Scientist: The target is a zinc-finger domain-containing protein from Streptomyces: MPCTRYRTAITAHIEGDPLPQGVTEEELVTHLTACPDCTRWSKRLRALREATDDLLRRRRSGAPAKPV

The starting binder is a nanobody: QVQLQESGGGLVQAGGSLRLSCAASGGTSDIETMAWFRQAPGKAREFAAGIGILFGRTDYEDSVKGRFTISRDNAKNTMYLQMNSLKPEDTAVYYCAAGDHYEYDPGTRESDYDYWGKGTQVTVSS

How does it sit on the target?

Colleague: It has no clearly defined position. All structures and binding effects here are predictions, and nothing is measured. Numbering runs sequentially along each chain, without an antibody scheme. Each candidate changes the best design so far, called the parent.

Scientist: What happens with binder Glu32 to Tyr in CDR1 and Tyr102 to Ile in CDR3, where neither old residue has assignable contacts?

Colleague: Predicted affinity is higher, and this becomes the parent. Tyr32 lies against target Lys43 and Arg46, while Ile102 meets target Leu32, Thr33 and Thr39, all in helices. A ring plausibly suits the long stems of those basic residues, and isoleucine suits leucine and the threonine methyl groups. Neither change can take the credit alone.

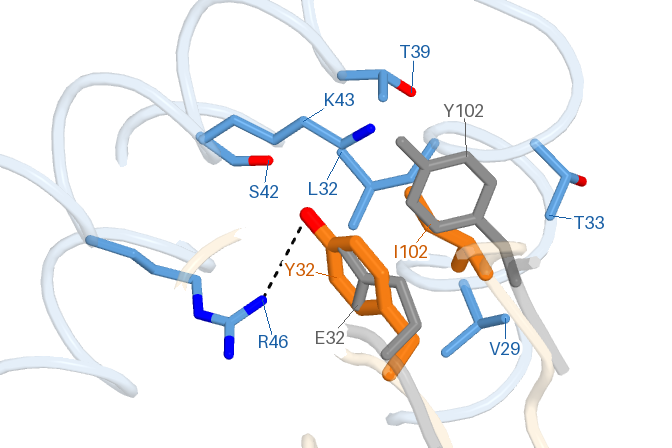
Glu32 to Tyr and Tyr102 to Ile, with old side chains gray, new ones orange, and target residues including Leu32, Lys43 and Arg46 blue. Each close-up shows one of several predicted models, with close polar atoms joined by dashes; only those that persist from model to model count as bonds in the text.

Scientist: Binder Thr28 hydrogen-bonds to target Glu50, and binder Glu103 grazes target Val29. What about Thr28 to Val with Glu103 to Thr?

Colleague: The candidate scores above the parent, and both changes carry forward. Val28 rests against target Glu50, and Thr103 still only grazes Val29. Removing a negative charge near target Glu25 and Glu26 may help, though the contacts offer no clear explanation.

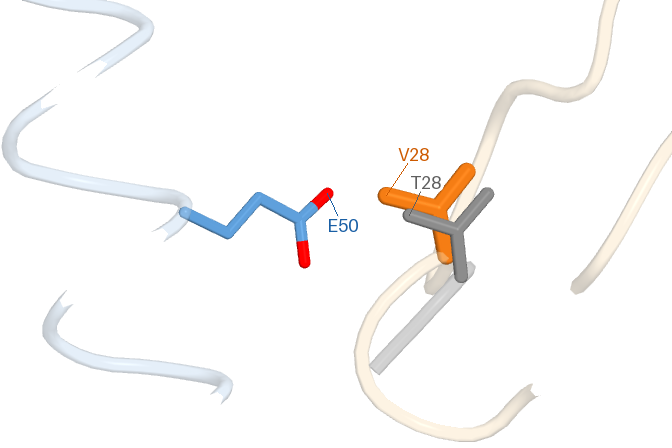
Thr28 to Val beside target Glu50.

Scientist: Binder Ile102 covers target Leu32, Thr33 and Thr39. Binder Tyr104 lies across target Glu25, Glu26 and Val29, hydrogen-bonding to Glu25. How do Ile102 to Tyr and Tyr104 to Leu fare?

Colleague: The modelled interaction gets much weaker, so the parent stays. The binder no longer settles in a reliable position. Tyrosine may be too bulky at 102, and leucine lacks the ring and hydroxyl at 104; either could be responsible.

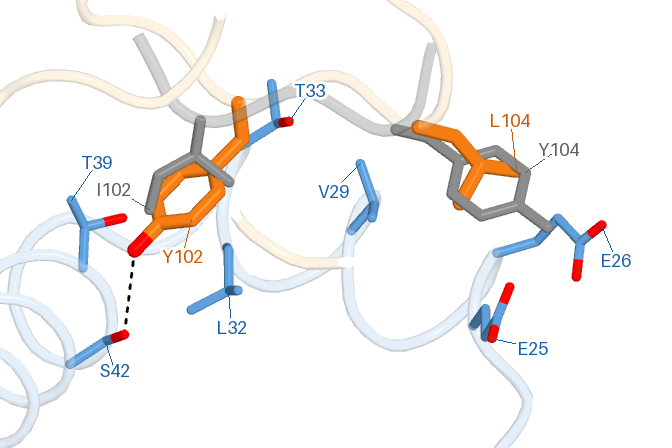
Ile102 to Tyr and Tyr104 to Leu, with target Glu25, Val29, Leu32 and Thr39.

Scientist: And Tyr32 to Phe with Ile102 to Val? The tyrosine touches target Lys43 and Arg46, and the isoleucine the patch around target Leu32.

Colleague: Predicted affinity is about the same, and the parent is kept. Phe32 touches target Thr39 and Lys43, while Val102 keeps target Leu32 and Thr39 but loses Thr33. A six-membered ring and a branched hydrophobic side chain appear sufficient, without the hydroxyl.

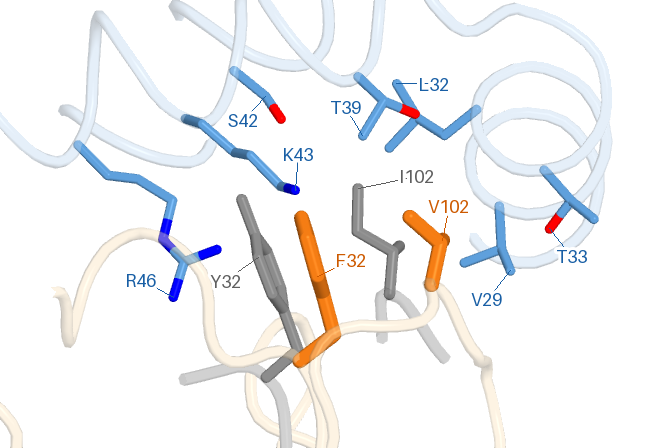
Tyr32 to Phe and Ile102 to Val, with target Leu32, Thr39, Lys43 and Arg46.

Scientist: Binder His101 has no lasting contact with the target. What does His101 to Asn do?

Colleague: That candidate is expected to be a weaker binder and is dropped. Asn101 makes no lasting contact either, so the contacts don't explain it. Histidine might help shape CDR3.

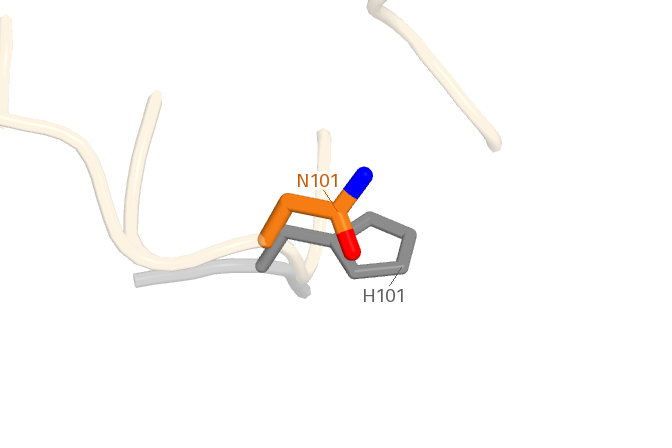
His101 to Asn, with no target residue near enough to draw.

Scientist: What about Tyr32 to His, at the ring lying against target Lys43 and Arg46?

Colleague: It scores far below the parent, which stays. No dependable placement emerges. Since the candidate with phenylalanine holds up, histidine's smaller, more polar ring is a likelier cause than the missing hydroxyl.

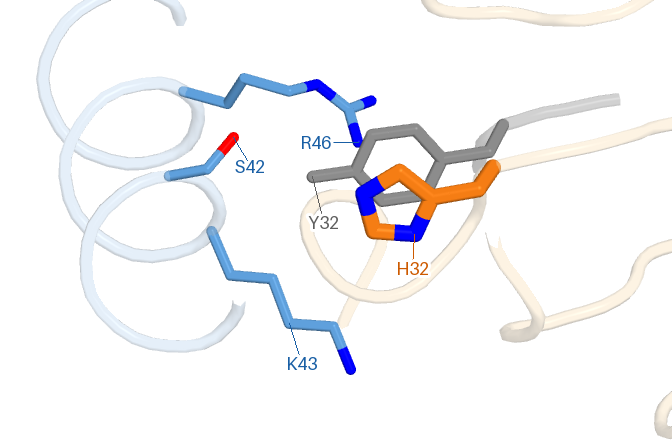
Tyr32 to His near target Ser42, Lys43 and Arg46.

Scientist: In CDR2, binder Leu54 has a backbone hydrogen bond with target His13. How does Leu54 to Phe go?

Colleague: Predicted affinity is much lower, so leucine remains. The binder's position becomes uncertain. Phenylalanine could in principle make the same backbone bond, which suggests that its bulky ring fits poorly.

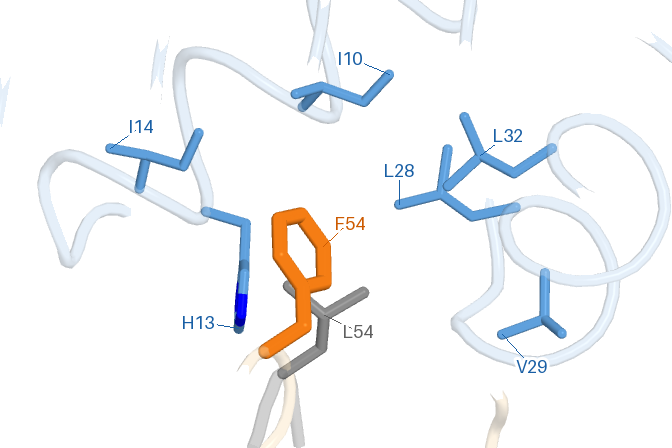
Leu54 to Phe among target Ile10, His13, Ile14 and Leu28.

Scientist: Binder Ile53 just brushes target Arg46, while Ile102 sits on target Leu32, Thr33 and Thr39. What follows from Ile53 to Trp and Ile102 to His?

Colleague: The modelled interaction gets weaker, and neither is kept. The binder shifts: Trp53 meets target Ile14, Ser42 and Arg46, and its CDR2 neighbours gain contact with target His13, Ile14 and Leu28. But His102 has no steady partner, and binder Ser29 loses target Arg46 and Ala47. Those losses may outweigh the added packing.

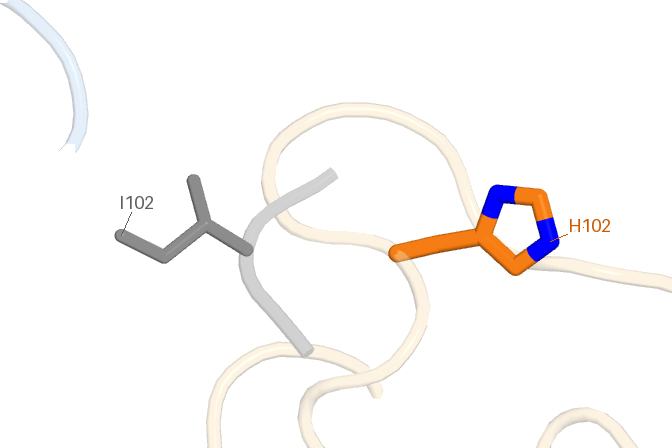
Ile102 to His, with the old binder laid onto the new pose and no target residue near enough to draw.

Scientist: Take Tyr32 to Glu with Tyr104 to Asn. The first ring touches target Lys43 and Arg46, the second target Glu25, Glu26 and Val29. What happens?

Colleague: The pair scores far below the parent and is set aside. Glu32 forms a salt bridge with target Arg46, and binder Arg57 forms one with target Glu25. However, Asn104 loses Glu25, and binder Ser29 and Ile31 lose their backbone hydrogen bonds to Arg46. New charge pairs apparently cannot replace the rings and those bonds.

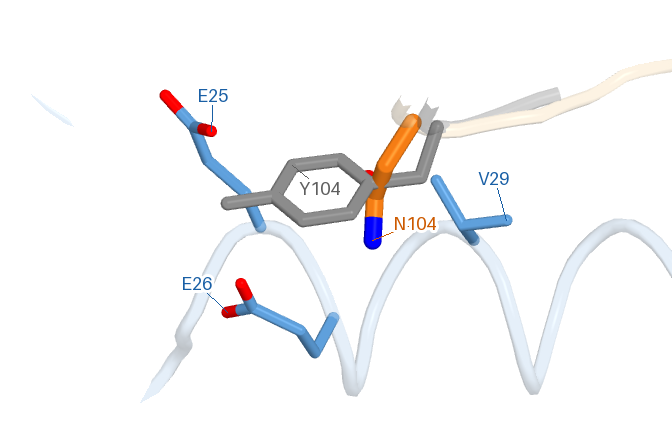
Tyr104 to Asn beside target Glu25, Glu26 and Val29.

Scientist: Binder Thr103 makes only glancing contact with target Val29. What about Thr103 to Arg?

Colleague: It scores about level with the parent, so threonine stays. Arg103 also just skims Val29, and binder Ile102 loses target Thr33. Position 103 seems peripheral enough to accommodate a long side chain.

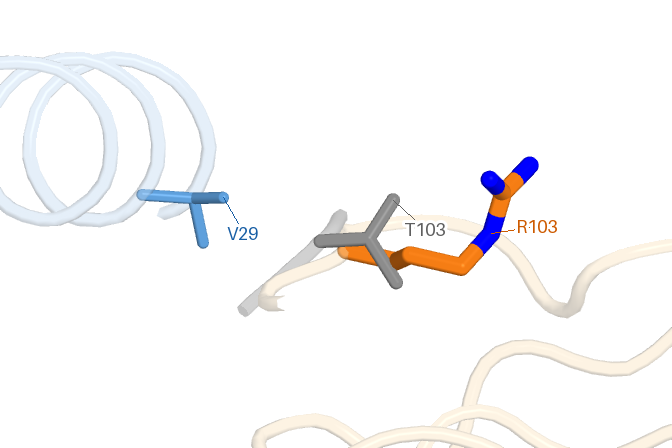
Thr103 to Arg near target Val29.

Scientist: Binder Asp30 lightly touches target Lys43 and Arg46. How does Asp30 to Arg fare?

Colleague: It is expected to be a stronger binder and becomes the parent. Arg30 itself has no persistent target contact. Elsewhere, binder Val28 gains a backbone hydrogen bond to target Glu50, Leu54 reaches target Ile10, and Phe55 reaches target Leu28, while Ser29 loses target Ala47. Simple charge matching would favor aspartate, so the benefit is probably indirect, perhaps through how the loops settle.

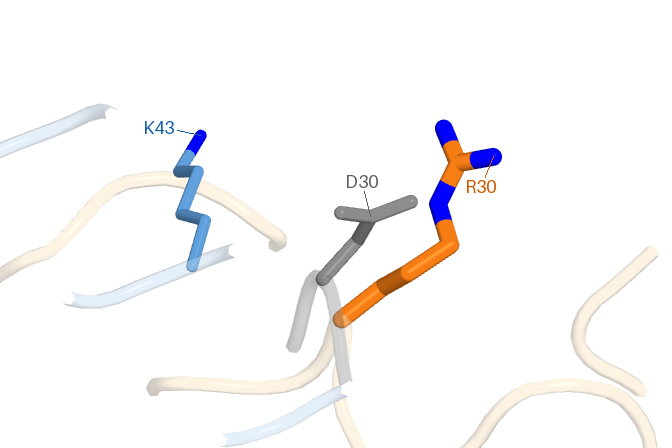
Asp30 to Arg near target Lys43.

Scientist: Binder Phe55 nestles among target His13, Leu19, Glu25, Leu28 and Val29, and Tyr104 covers target Glu25, Glu26 and Val29. What of Phe55 to Glu with Tyr104 to Ala?

Colleague: Predicted affinity is far lower, and the parent stands. The candidate has no well-defined placement. Removing both rings probably strips away much of the packing, and Glu55 could repel target Glu25, but the effects cannot be separated.

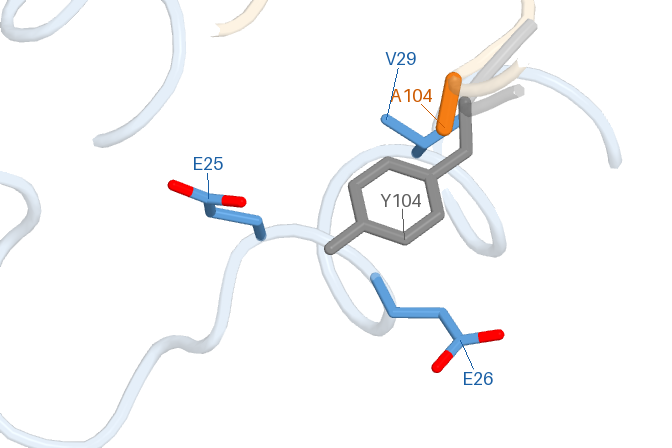
Tyr104 to Ala, laid onto the parent's pose, with target Glu25, Glu26 and Val29.

Scientist: Binder Ser29 fits against target Arg46 and Glu50, with backbone hydrogen bonds to both and a side-chain bond to Glu50. What does Ser29 to His do?

Colleague: The modelled interaction gets weaker, so serine is kept. His29 retains those interactions and adds contact with target Ala47, leaving the result unexplained by contacts. Accommodating a larger side chain might strain the loop.

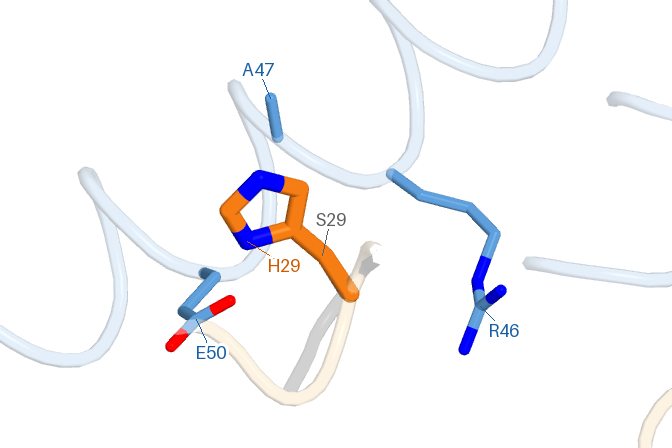
Ser29 to His with target Arg46, Ala47 and Glu50.

Scientist: Binder Val28 has a backbone hydrogen bond with target Glu50. What about Val28 to Thr, restoring the starting residue?

Colleague: Predicted affinity is essentially unchanged, and valine stays. Thr28 makes the same bond, so the choice between these similar shapes seems unimportant. That hints that Glu103 to Thr drives the earlier paired gain, although the parent now differs.

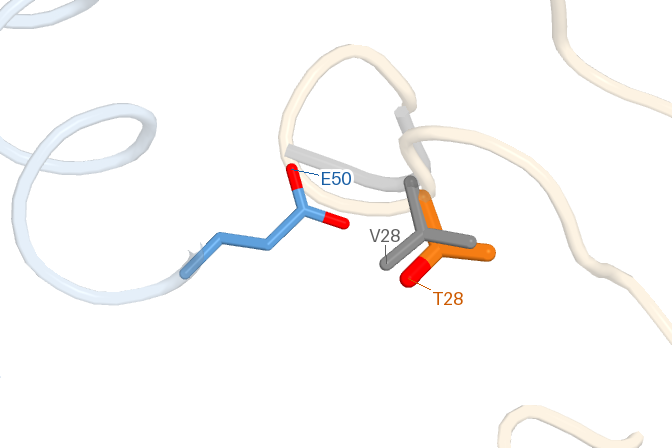
Val28 to Thr beside target Glu50.

Scientist: With Arg30 in the binder, how does Thr103 to Arg go? The threonine still just brushes target Val29.

Colleague: Again the modelled interaction is about as strong, and the parent is retained. Arg103 makes the same faint contact, and its positive charge seems to find no useful partner.

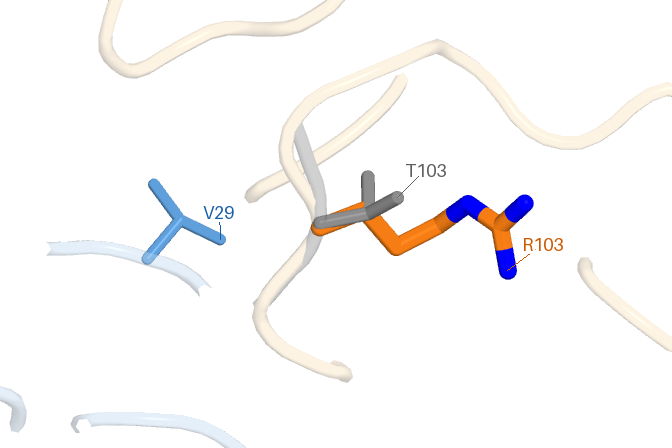
Thr103 to Arg alongside target Val29.

Scientist: What about Ser29 to Glu, where the serine hydrogen-bonds to target Arg46 and Glu50?

Colleague: This is expected to be a much weaker binder and is discarded. Its position on the target is unresolved. Glutamate might seem a partner for Arg46, but it also brings bulk and negative charge beside Glu50, which plausibly disrupts the close approach.

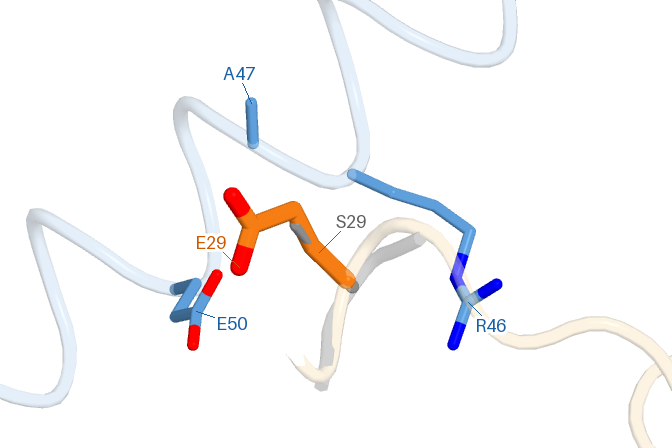
Ser29 to Glu, laid onto the parent's pose, with target Arg46, Ala47 and Glu50.

Scientist: And Ser29 to Gln with Tyr104 to Glu? The serine holds target Arg46 and Glu50, and the tyrosine target Glu25, Glu26 and Val29.

Colleague: Together they score far below the parent, and neither carries forward. No trustworthy arrangement appears. Glutamine may be too long at 29, while Glu104 would face acidic target residues with no ring to lay against them. Either or both could matter.

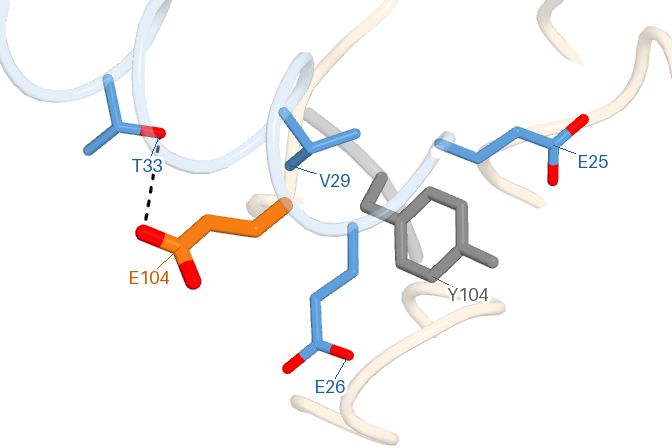
Tyr104 to Glu near target Glu25, Glu26, Val29 and Thr33.

Scientist: Binder Leu54 now touches target Ile10 as well as bonding to target His13. How does Leu54 to Tyr fare?

Colleague: The modelled interaction gets far weaker, so the parent stays. The binder cannot be placed with confidence. This matches phenylalanine, suggesting that the site has room for leucine but not for these rigid rings.

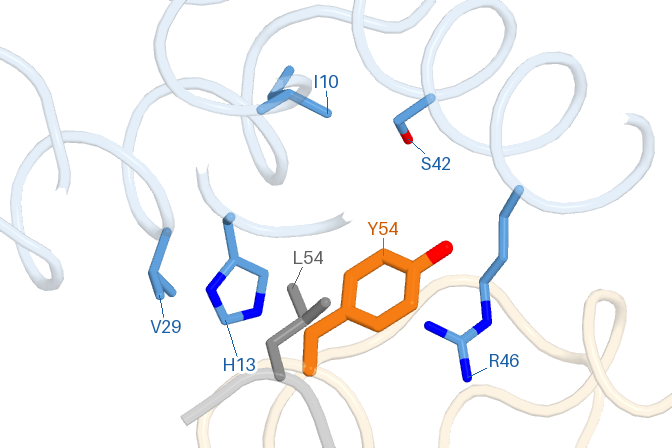
Leu54 to Tyr with target Ile10, His13, Val29, Ser42 and Arg46.

Scientist: Binder Ile31 has a backbone hydrogen bond to target Arg46, and Ser29 bonds to target Arg46 and Glu50. What about Ser29 to Asp with Ile31 to Gln?

Colleague: Predicted affinity is much lower, and both are dropped. There is no settled pose to inspect. Aspartate may repel target Glu50, and losing isoleucine may unsettle CDR1, but neither change is tested alone.

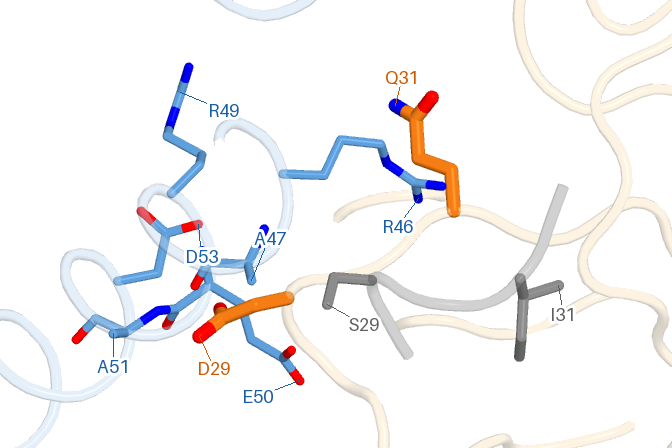
Ser29 to Asp and Ile31 to Gln, laid onto the parent's pose, with target Arg46, Ala47, Arg49 and Glu50.

Scientist: Which design comes out best overall?

Colleague: The one carrying Thr28 to Val, Asp30 to Arg, Glu32 to Tyr, Tyr102 to Ile and Glu103 to Thr: QVQLQESGGGLVQAGGSLRLSCAASGGVSRIYTMAWFRQAPGKAREFAAGIGILFGRTDYEDSVKGRFTISRDNAKNTMYLQMNSLKPEDTAVYYCAAGDHITYDPGTRESDYDYWGKGTQVTVSS

It scores far above the start, and its predicted interface is moderately confident.

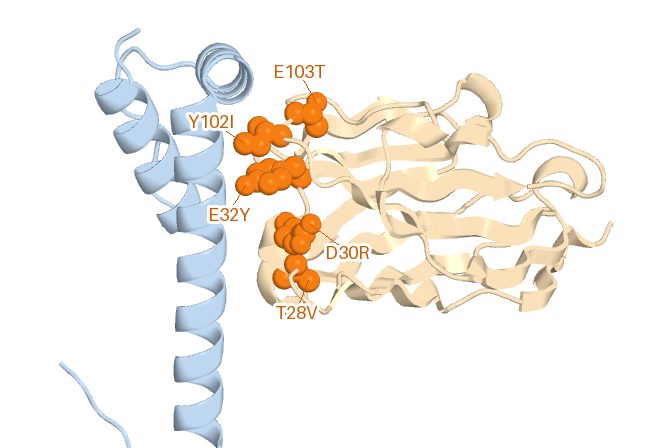
The whole final complex, with the target pale blue, the binder pale orange, and side chains that differ from the start as orange spheres.

Scientist: What does this target want from a binder?

Colleague: The predictions favor a CDR1 that makes backbone hydrogen bonds to target Arg46 and Glu50 through binder positions 28, 29 and 31. They prefer a small serine at 29, and tyrosine or probably phenylalanine at 32 against target Lys43. Binder Asp100 also has a backbone bond to Lys43, though no candidate tests it.

In CDR2 and CDR3, they favor leucine at 54 near target Ile10 and His13, and a branched hydrophobic residue at 102 against target Leu32 and Thr39. Binder Phe55 and Tyr104 supply aromatic packing around target Glu25 and Val29, although the evidence for 55, 102 and 104 comes only from paired changes. Binder Arg30 and His101 are preferred despite lacking steady contacts, while 28 accepts valine or threonine and 103 threonine or arginine.

The predictions argue against larger or acidic residues at binder position 29, histidine at 32, phenylalanine or tyrosine at 54, and giving up the interface's aromatic rings, even in exchange for salt bridges.